# Editing a minibinder against a Lichtheimia SWIM-type domain-containing protein

Our target is a SWIM-type domain-containing protein from Lichtheimia, or possibly one domain of it: MAEETHYALQLVDTLFEELAASKELTIEHAHRLHEVFETKLQESFYLIDNNAVERAICQAGRVIYRVSDACFQKDDRPNTWYTCFLDPRYCSCAEFRNATLCDRSTVMCRHILAVALVDALDLLSGQEPIDDEEFAEIMYRWTL

Our starting design is an 80-residue minibinder: SRVRAIYNRTFSIALSGSFRSLFRLARIIERLERRGWAPLDDEEEVYEIKFNGKVQKRVSRKFGEEALRRLAAEEAAEAQ

Here is the predicted structure of the unmutated complex.
Amino acid sequence: MAEETHYALQLVDTLFEELAASKELTIEHAHRLHEVFETKLQESFYLIDNNAVERAICQAGRVIYRVSDACFQKDDRPNTWYTCFLDPRYCSCAEFRNATLCDRSTVMCRHILAVALVDALDLLSGQEPIDDEEFAEIMYRWTL
Amino acid sequence: SRVRAIYNRTFSIALSGSFRSLFRLARIIERLERRGWAPLDDEEEVYEIKFNGKVQKRVSRKFGEEALRRLAAEEAAEAQ
Repeated sequence: MAEETHYALQLVDTLFEELAASKELTIEHAHRLHEVFETKLQESFYLIDNNAVERAICQAGRVIYRVSDACFQKDDRPNTWYTCFLDPRYCSCAEFRNATLCDRSTVMCRHILAVALVDALDLLSGQEPIDDEEFAEIMYRWTL
Repeated sequence: SRVRAIYNRTFSIALSGSFRSLFRLARIIERLERRGWAPLDDEEEVYEIKFNGKVQKRVSRKFGEEALRRLAAEEAAEAQ
């Protein structure tokens, strides 16, 4: 288990390093990502395609994300936002919490995977940093 | 049939926007190759498959048309 998890994490890290260097998701990258993430990859792409990933970044370089599952929900339900970080990897969703309780801290939910793709491909590059006081307010709101 | 060696006659198949469409196409290409379809053969016409302006793969017309037909069918089925 530890060796298999280690190789899978190395493969994932290599793939994301390649994506970050090229800023391009190729067909080959999609195949390799699918071998690891299976249905989570489809769900993450759906989140990205529906603009479900939001980022706040301050001038000091701190980053926080939130992800909406609204595209997976039926009408009338409140929009649920999940708070994500990449370093360390964290998501406020139940899947991440349950994985942590089972000592499966390497599990990536669809939300963290979508955030990692958005970050590596720099899909929000047009977003200007905000000042640190505004970032602190967002940080407080998104972590409630 | 082959096109003459005037090489700037490359036909393009462009995909715009959707990462899900790129993913579906990647899966379709994989399945075609596993079933023995050659991505390039003796056909004279070469299709470029592009995503957001970047060439992803060069294929024969026959392969490209079949891949796009399957993509359209899968996207239509999802819309139902």

Nothing here has been assayed; every structure and every effect on binding is a model's prediction.

1. We begin with F23L+A26G, in the binder's second helix. Versus the starting design, this variant is probably the stronger binder. The start has no reliable placement on the target, but now Leu23 settles against the target's Ala30, His34, Leu41 and Phe45, while Gly26 grazes target Ile27. Leucine may fit this largely hydrophobic patch better than a bulky ring does, although we cannot separate the two edits. We keep both, and the variant becomes the current lead.

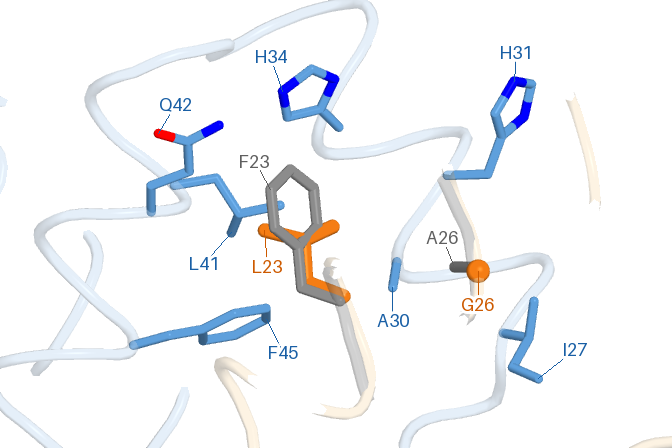
F23L+A26G beside target Ile27, Ala30, His31, His34, Leu41, Gln42 and Phe45, with old side chains in gray, new ones in orange and target residues in blue. Only one of the repeated predictions is pictured each time, with dashes for its possible hydrogen bonds; only those that persist from model to model count as bonds in the text.

2. Next is K54L, in the third strand. This variant's affinity is estimated to be far lower than that of the current lead. The binder's Lys54 lies against target Glu24 and forms a salt bridge with it. Leucine has no charge to offer, and with it the binder can no longer be placed with confidence. That suggests the charge pair helps position the strand, and we keep the lysine.

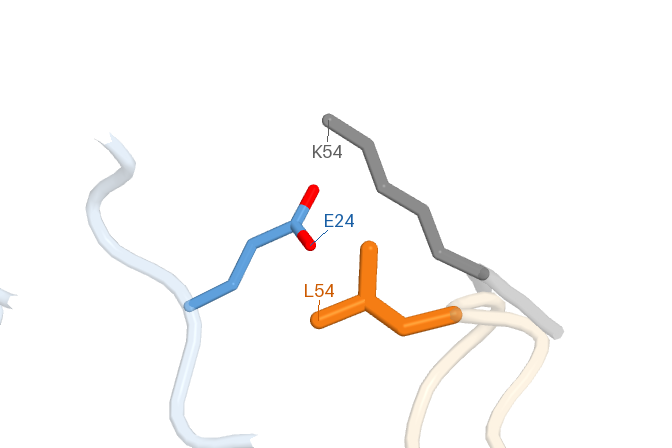
K54L near target Glu24, with the variant laid onto the earlier design's pose.

3. For F19I+L23S, back in the second helix, predicted binding is much lower. In the current lead, Phe19 nestles among the target's Leu25, Phe45, Ile48, Leu121 and Leu123, and Leu23 covers the neighbouring patch, which shares target Phe45. The variant has no dependable binding mode. Replacing the ring with a smaller, branched side chain and the leucine with a short, polar one probably gives up much hydrophobic burial. This trial alone cannot divide the blame, and neither edit is kept.

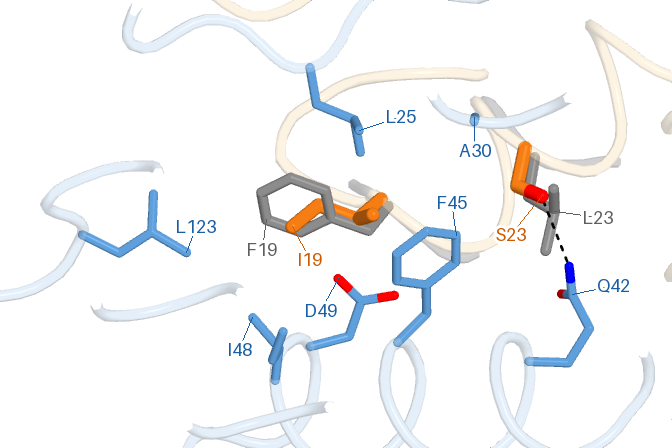
F19I+L23S with target Leu25, Ala30, Gln42, Phe45, Ile48, Asp49 and Leu123.

4. With G26A+E30D in place, modelled binding rises. Both sit in the second helix, where the restored Ala26 rests on target Ile27, which glycine only brushed. Asp30 still touches target His31 but lacks the hydrogen bond that Glu30 made to it, and the binder's Ile29 now reaches target Ile27 as well. Alanine adds a methyl group and favors a helix more than glycine does, which could explain the gain, but the aspartate may contribute too. Both edits go forward.

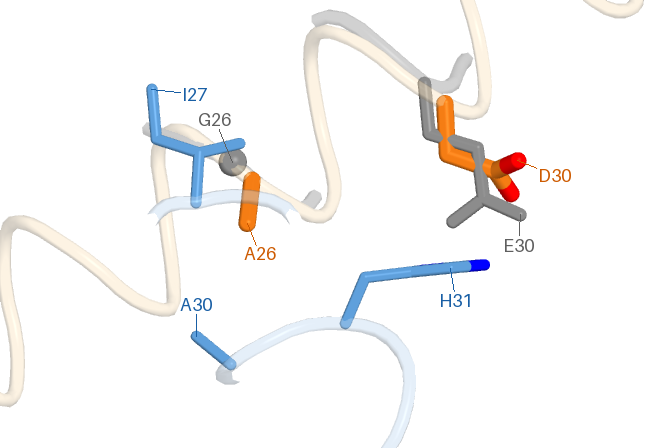
G26A+E30D with target Ile27, Ala30 and His31.

5. Q56M, in the third strand, is predicted to be a severe impairment. The binder's Gln56 lies along target Thr26 and Ile27 and hydrogen-bonds to the backbone of the latter. Methionine has a similar reach but no amide, and the variant's position on the target becomes uncertain. The likely lesson is that this exposed backbone needs a polar partner, so Gln56 stays.

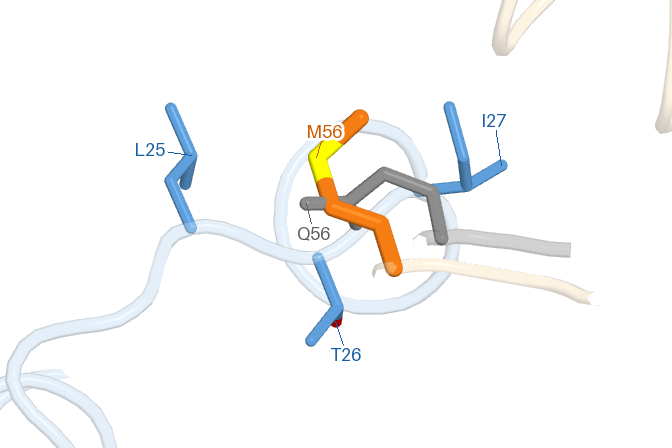
Q56M with target Leu25, Thr26 and Ile27.

6. We compare E78D with the current lead, and the prediction comes back about equivalent. This position, near the end of the binder's third helix, makes no lasting contact with the target as either glutamate or aspartate. Shortening a side chain away from the interface while keeping its charge seems to matter little. We do not take up the edit.

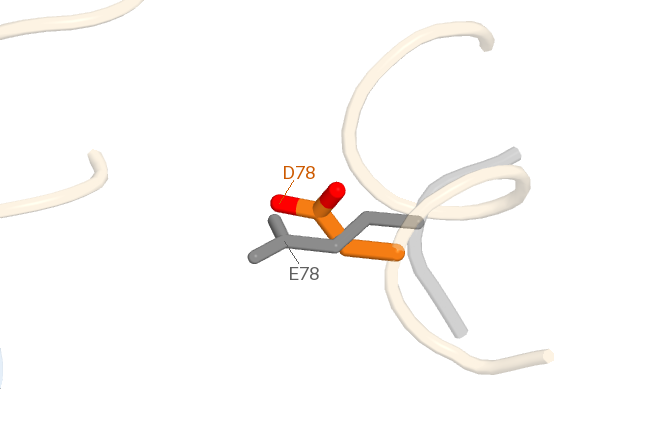
E78D, with no target residue close enough to be drawn.

7. Versus the current lead, the L23Q variant is probably the weaker binder. At this point Leu23 touches the target's Ala30, His34, Leu41, Gln42 and Phe45, whereas the glutamine variant has no trustworthy placement. Here position 23 changes alone, so we can attribute the loss to it. Burying an amide against a mostly nonpolar surface is presumably costly, and the same dislike of polar groups would fit the serine in trial 3. Leucine remains.

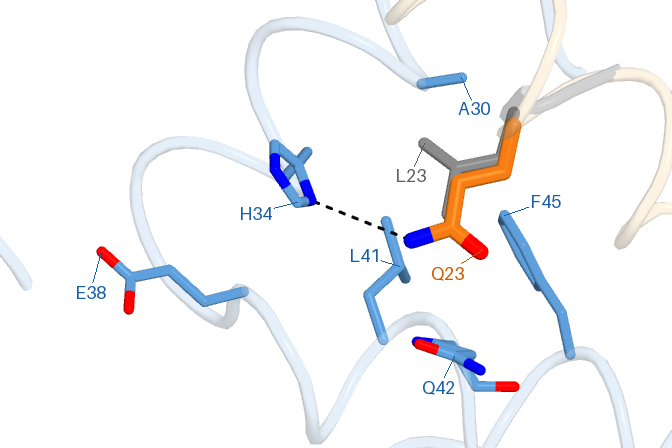
L23Q with target Ala30, His34, Glu38, Leu41, Gln42 and Phe45.

8. Now take F19I by itself. Its affinity is estimated to be far below that of the current lead. Phe19 fills the hydrophobic cluster around target Phe45 and Ile48 and makes a backbone hydrogen bond with target Asp49; with isoleucine, no convincing complex emerges. So being hydrophobic is not enough here. The site probably needs the ring's reach and flat shape, and this edit alone could account for a loss like that in trial 3. We retain Phe19.

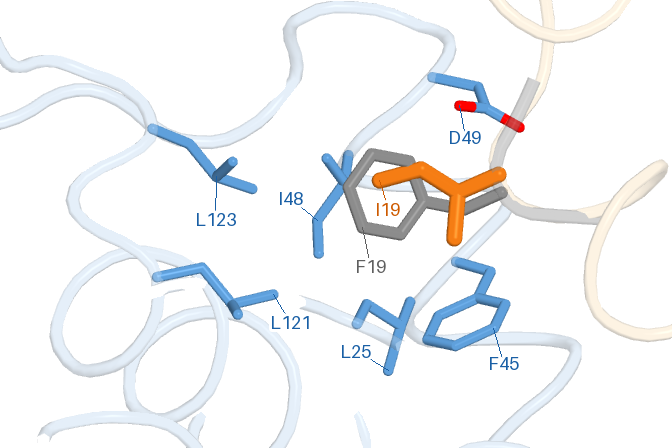
F19I with target Leu25, Phe45, Ile48, Asp49, Leu121 and Leu123.

9. For A67L, in the third helix, computed binding is higher. Neither alanine nor leucine at this position holds a contact with the target, and the changes appear elsewhere. The binder's Ser18 now meets target Asp49, and the binder's Leu25 comes onto target Ile27 as its Ile29 leaves. A larger side chain might adjust the binder's internal packing, but the contacts do not establish a cause. Leu67 joins the current lead.

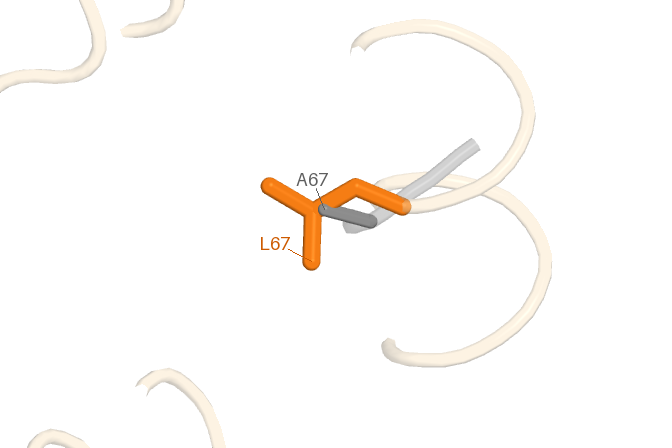
A67L, with no target residue near enough to show.

10. With W37L in place, expected binding stays about level. Trp37 sits in a loop of the binder and has no persistent contact with the target, and neither does the leucine that replaces it. Apparently the interface does not depend on this large ring. The current lead carries on with its tryptophan.

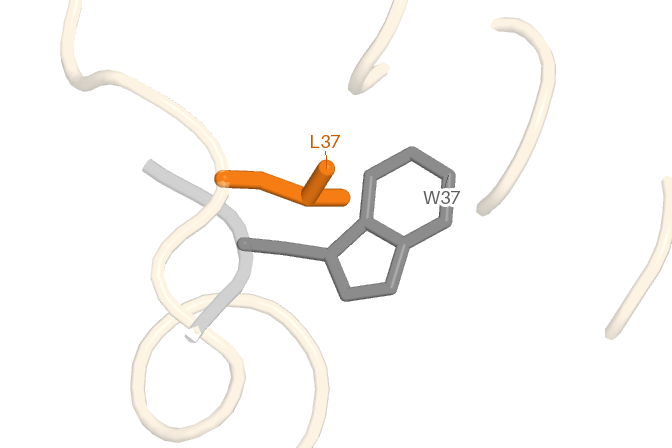
W37L, with no target residue within drawing distance.

11. L25A, in the binder's second helix, is a probable improvement. The binder's Leu25 leans on target Ile27, and alanine gives up that contact. Meanwhile, binder Leu22 gains target Thr26 and Ala30, and binder Ala26 gains target His31. The binder's Ser18 leaves target Asp49, and its Lys57 leaves target Ile27. One reading is that trimming the side chain lets the helix seat itself better, so a residue that touches the target is not necessarily helping. We carry Ala25 forward.

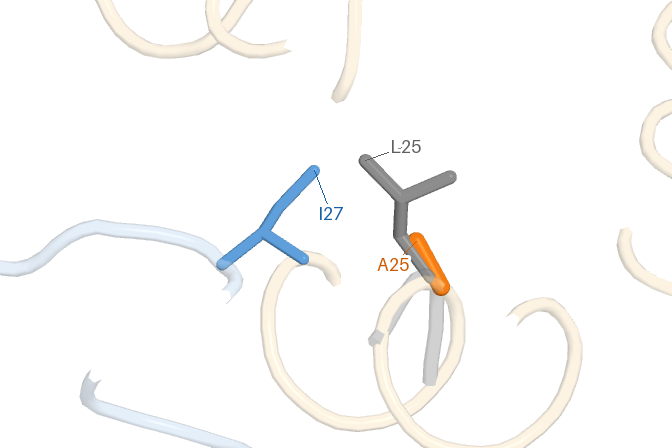
The binder's L25A edit beside target Ile27.

12. Set against the current lead, F51H is predicted to be roughly equivalent. Phe51, in the binder's second strand, only skims target Leu25, and histidine makes no consistent contact at all. Elsewhere, a salt bridge appears between binder Lys57 and target Glu28. The old contact may be too slight to miss, or the new bridge may offset its loss. Phe51 stays in the current lead.

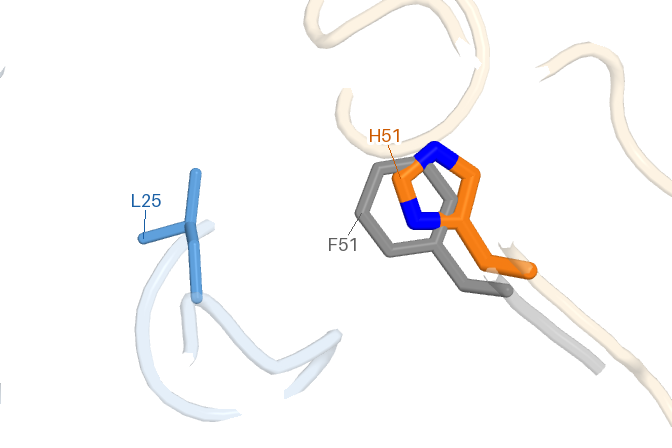
F51H beside target Leu25.

13. Versus the current lead, the D30E+Q56I variant is predicted to be a much weaker binder. Glu30 still touches target His31, but it brings its negative charge close to target Glu35. Ile56 keeps contact with target Ile27 while losing both the backbone hydrogen bond and target Thr26. Binder Leu22 also slips off target Thr26, and binder Leu23 off target Ala30. The binder's Lys57 gains target Ile27 and a salt bridge to target Glu28, evidently without making up the difference. The missing hydrogen bond echoes trial 5, but charge repulsion may also contribute, and we drop both edits.

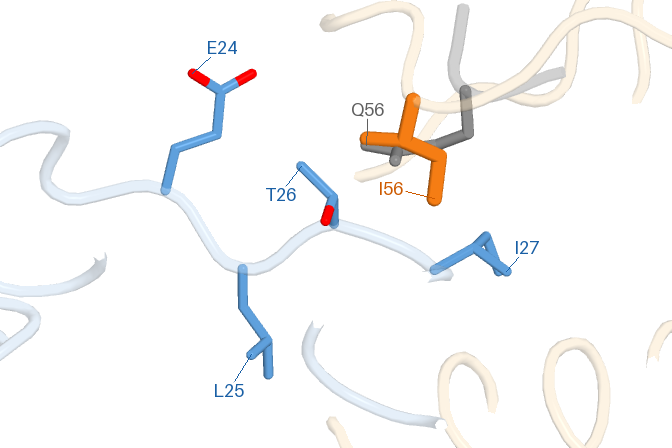
Q56I with target Glu24, Leu25, Thr26 and Ile27.

14. The I49P variant's affinity is estimated to be far lower than that of the current lead. Ile49, in the binder's second strand, presses against target Ile27, and proline loses that contact. The binder's Leu22 and Leu23 both lose target Ala30 as well. Proline lacks the backbone NH used in strand pairing, so it may distort the sheet and disturb how the helix sits, beyond removing a hydrophobic contact. We keep Ile49.

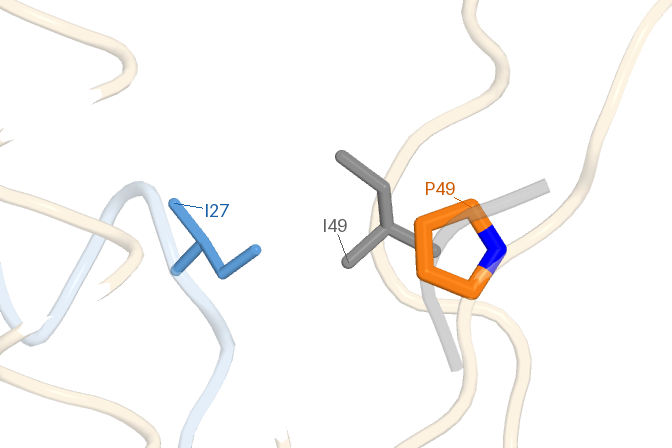
I49P beside target Ile27.

15. For K54R, predicted binding is essentially steady. Arginine preserves the salt bridge to target Glu24 and also lies against that residue, while a separate bridge from binder Arg34 to target Glu35 disappears. Compare this with the leucine in trial 2: what position 54 seems to need is a positive charge, which either long side chain can supply. With no clear gain, lysine stays.

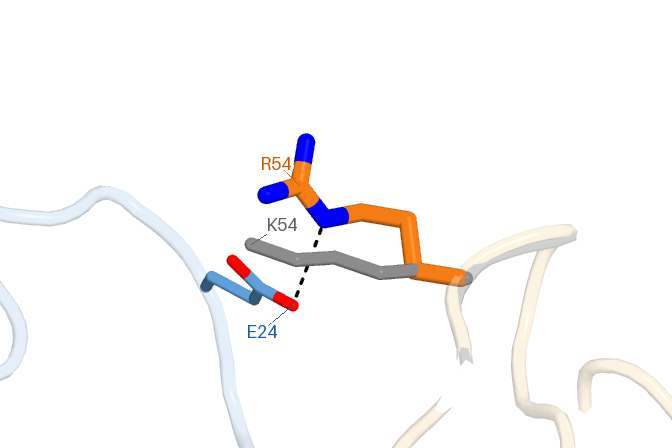
K54R beside target Glu24.

16. With F51W in place, modelled binding rises. Where the binder's Phe51 only grazes target Leu25, the larger tryptophan makes full contact. The binder's Leu22 and Gln56 lose target Thr26, and its Ile29, an intermittent partner of target Ile27, loses that contact. The indole plausibly spans a gap that neither phenylalanine nor the histidine of trial 12 can fill. We keep Trp51.

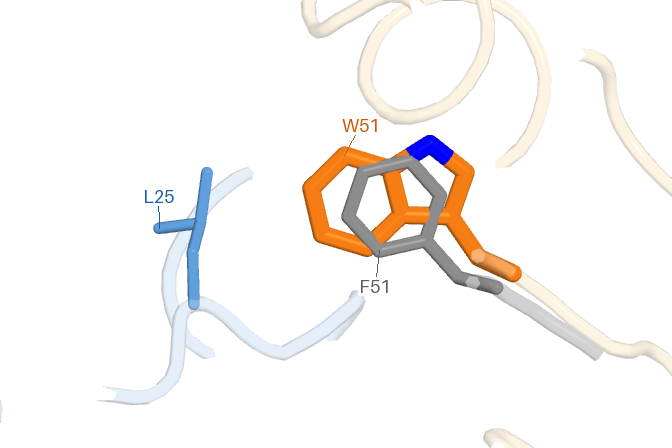
F51W beside target Leu25.

That variant is our best design overall, with a confidently modelled interface and far better predicted binding than the start. It carries F23L+L25A+E30D+F51W+A67L, with position 26 back at its original alanine.

Here is its sequence: SRVRAIYNRTFSIALSGSFRSLLRAARIIDRLERRGWAPLDDEEEVYEIKWNGKVQKRVSRKFGEELLRRLAAEEAAEAQ

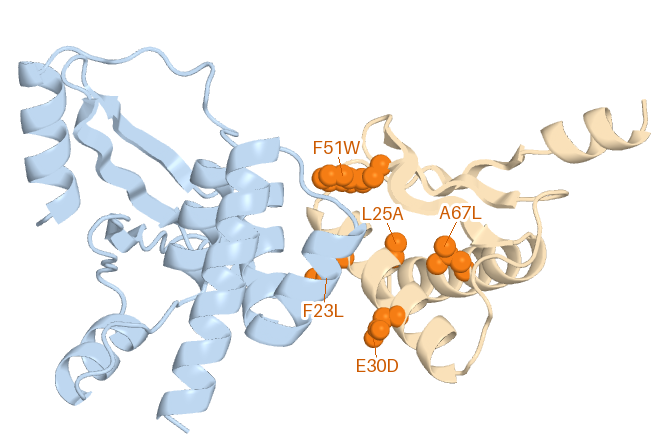
The whole final complex, with the target in pale blue, the binder in pale orange and the side chains that differ from the start as orange spheres.

So what does this target want from a binder? The predictions favor a helix with well-fitted hydrophobic anchors. Position 19 prefers phenylalanine to isoleucine among the target's Leu25, Phe45, Ile48, Leu121 and Leu123, and position 23 favors leucine against the target's Ala30, His34, Leu41, Gln42 and Phe45. Nearby, small side chains do well: alanine improves on leucine at binder position 25, and Ala26 and Asp30, adopted only as a pair, meet target His31. The binder's Leu22 covers target Leu25, Ile27 and Ala30, its Arg20 meets target Tyr46 and Asp49, and its Arg27 meets target His34, though no trial tests these positions.

From the binder's strands, the predictions favor isoleucine at 49, a large aromatic at 51 to reach target Leu25, a positive charge at 54 for target Glu24, and glutamine at 56 to hydrogen-bond with the backbone of target Ile27. Leucine at binder position 67 also helps, apparently indirectly. They argue against polar side chains at 23, trading the ring at 19 for a branched chain, proline at 49, and nonpolar replacements at 54 or 56.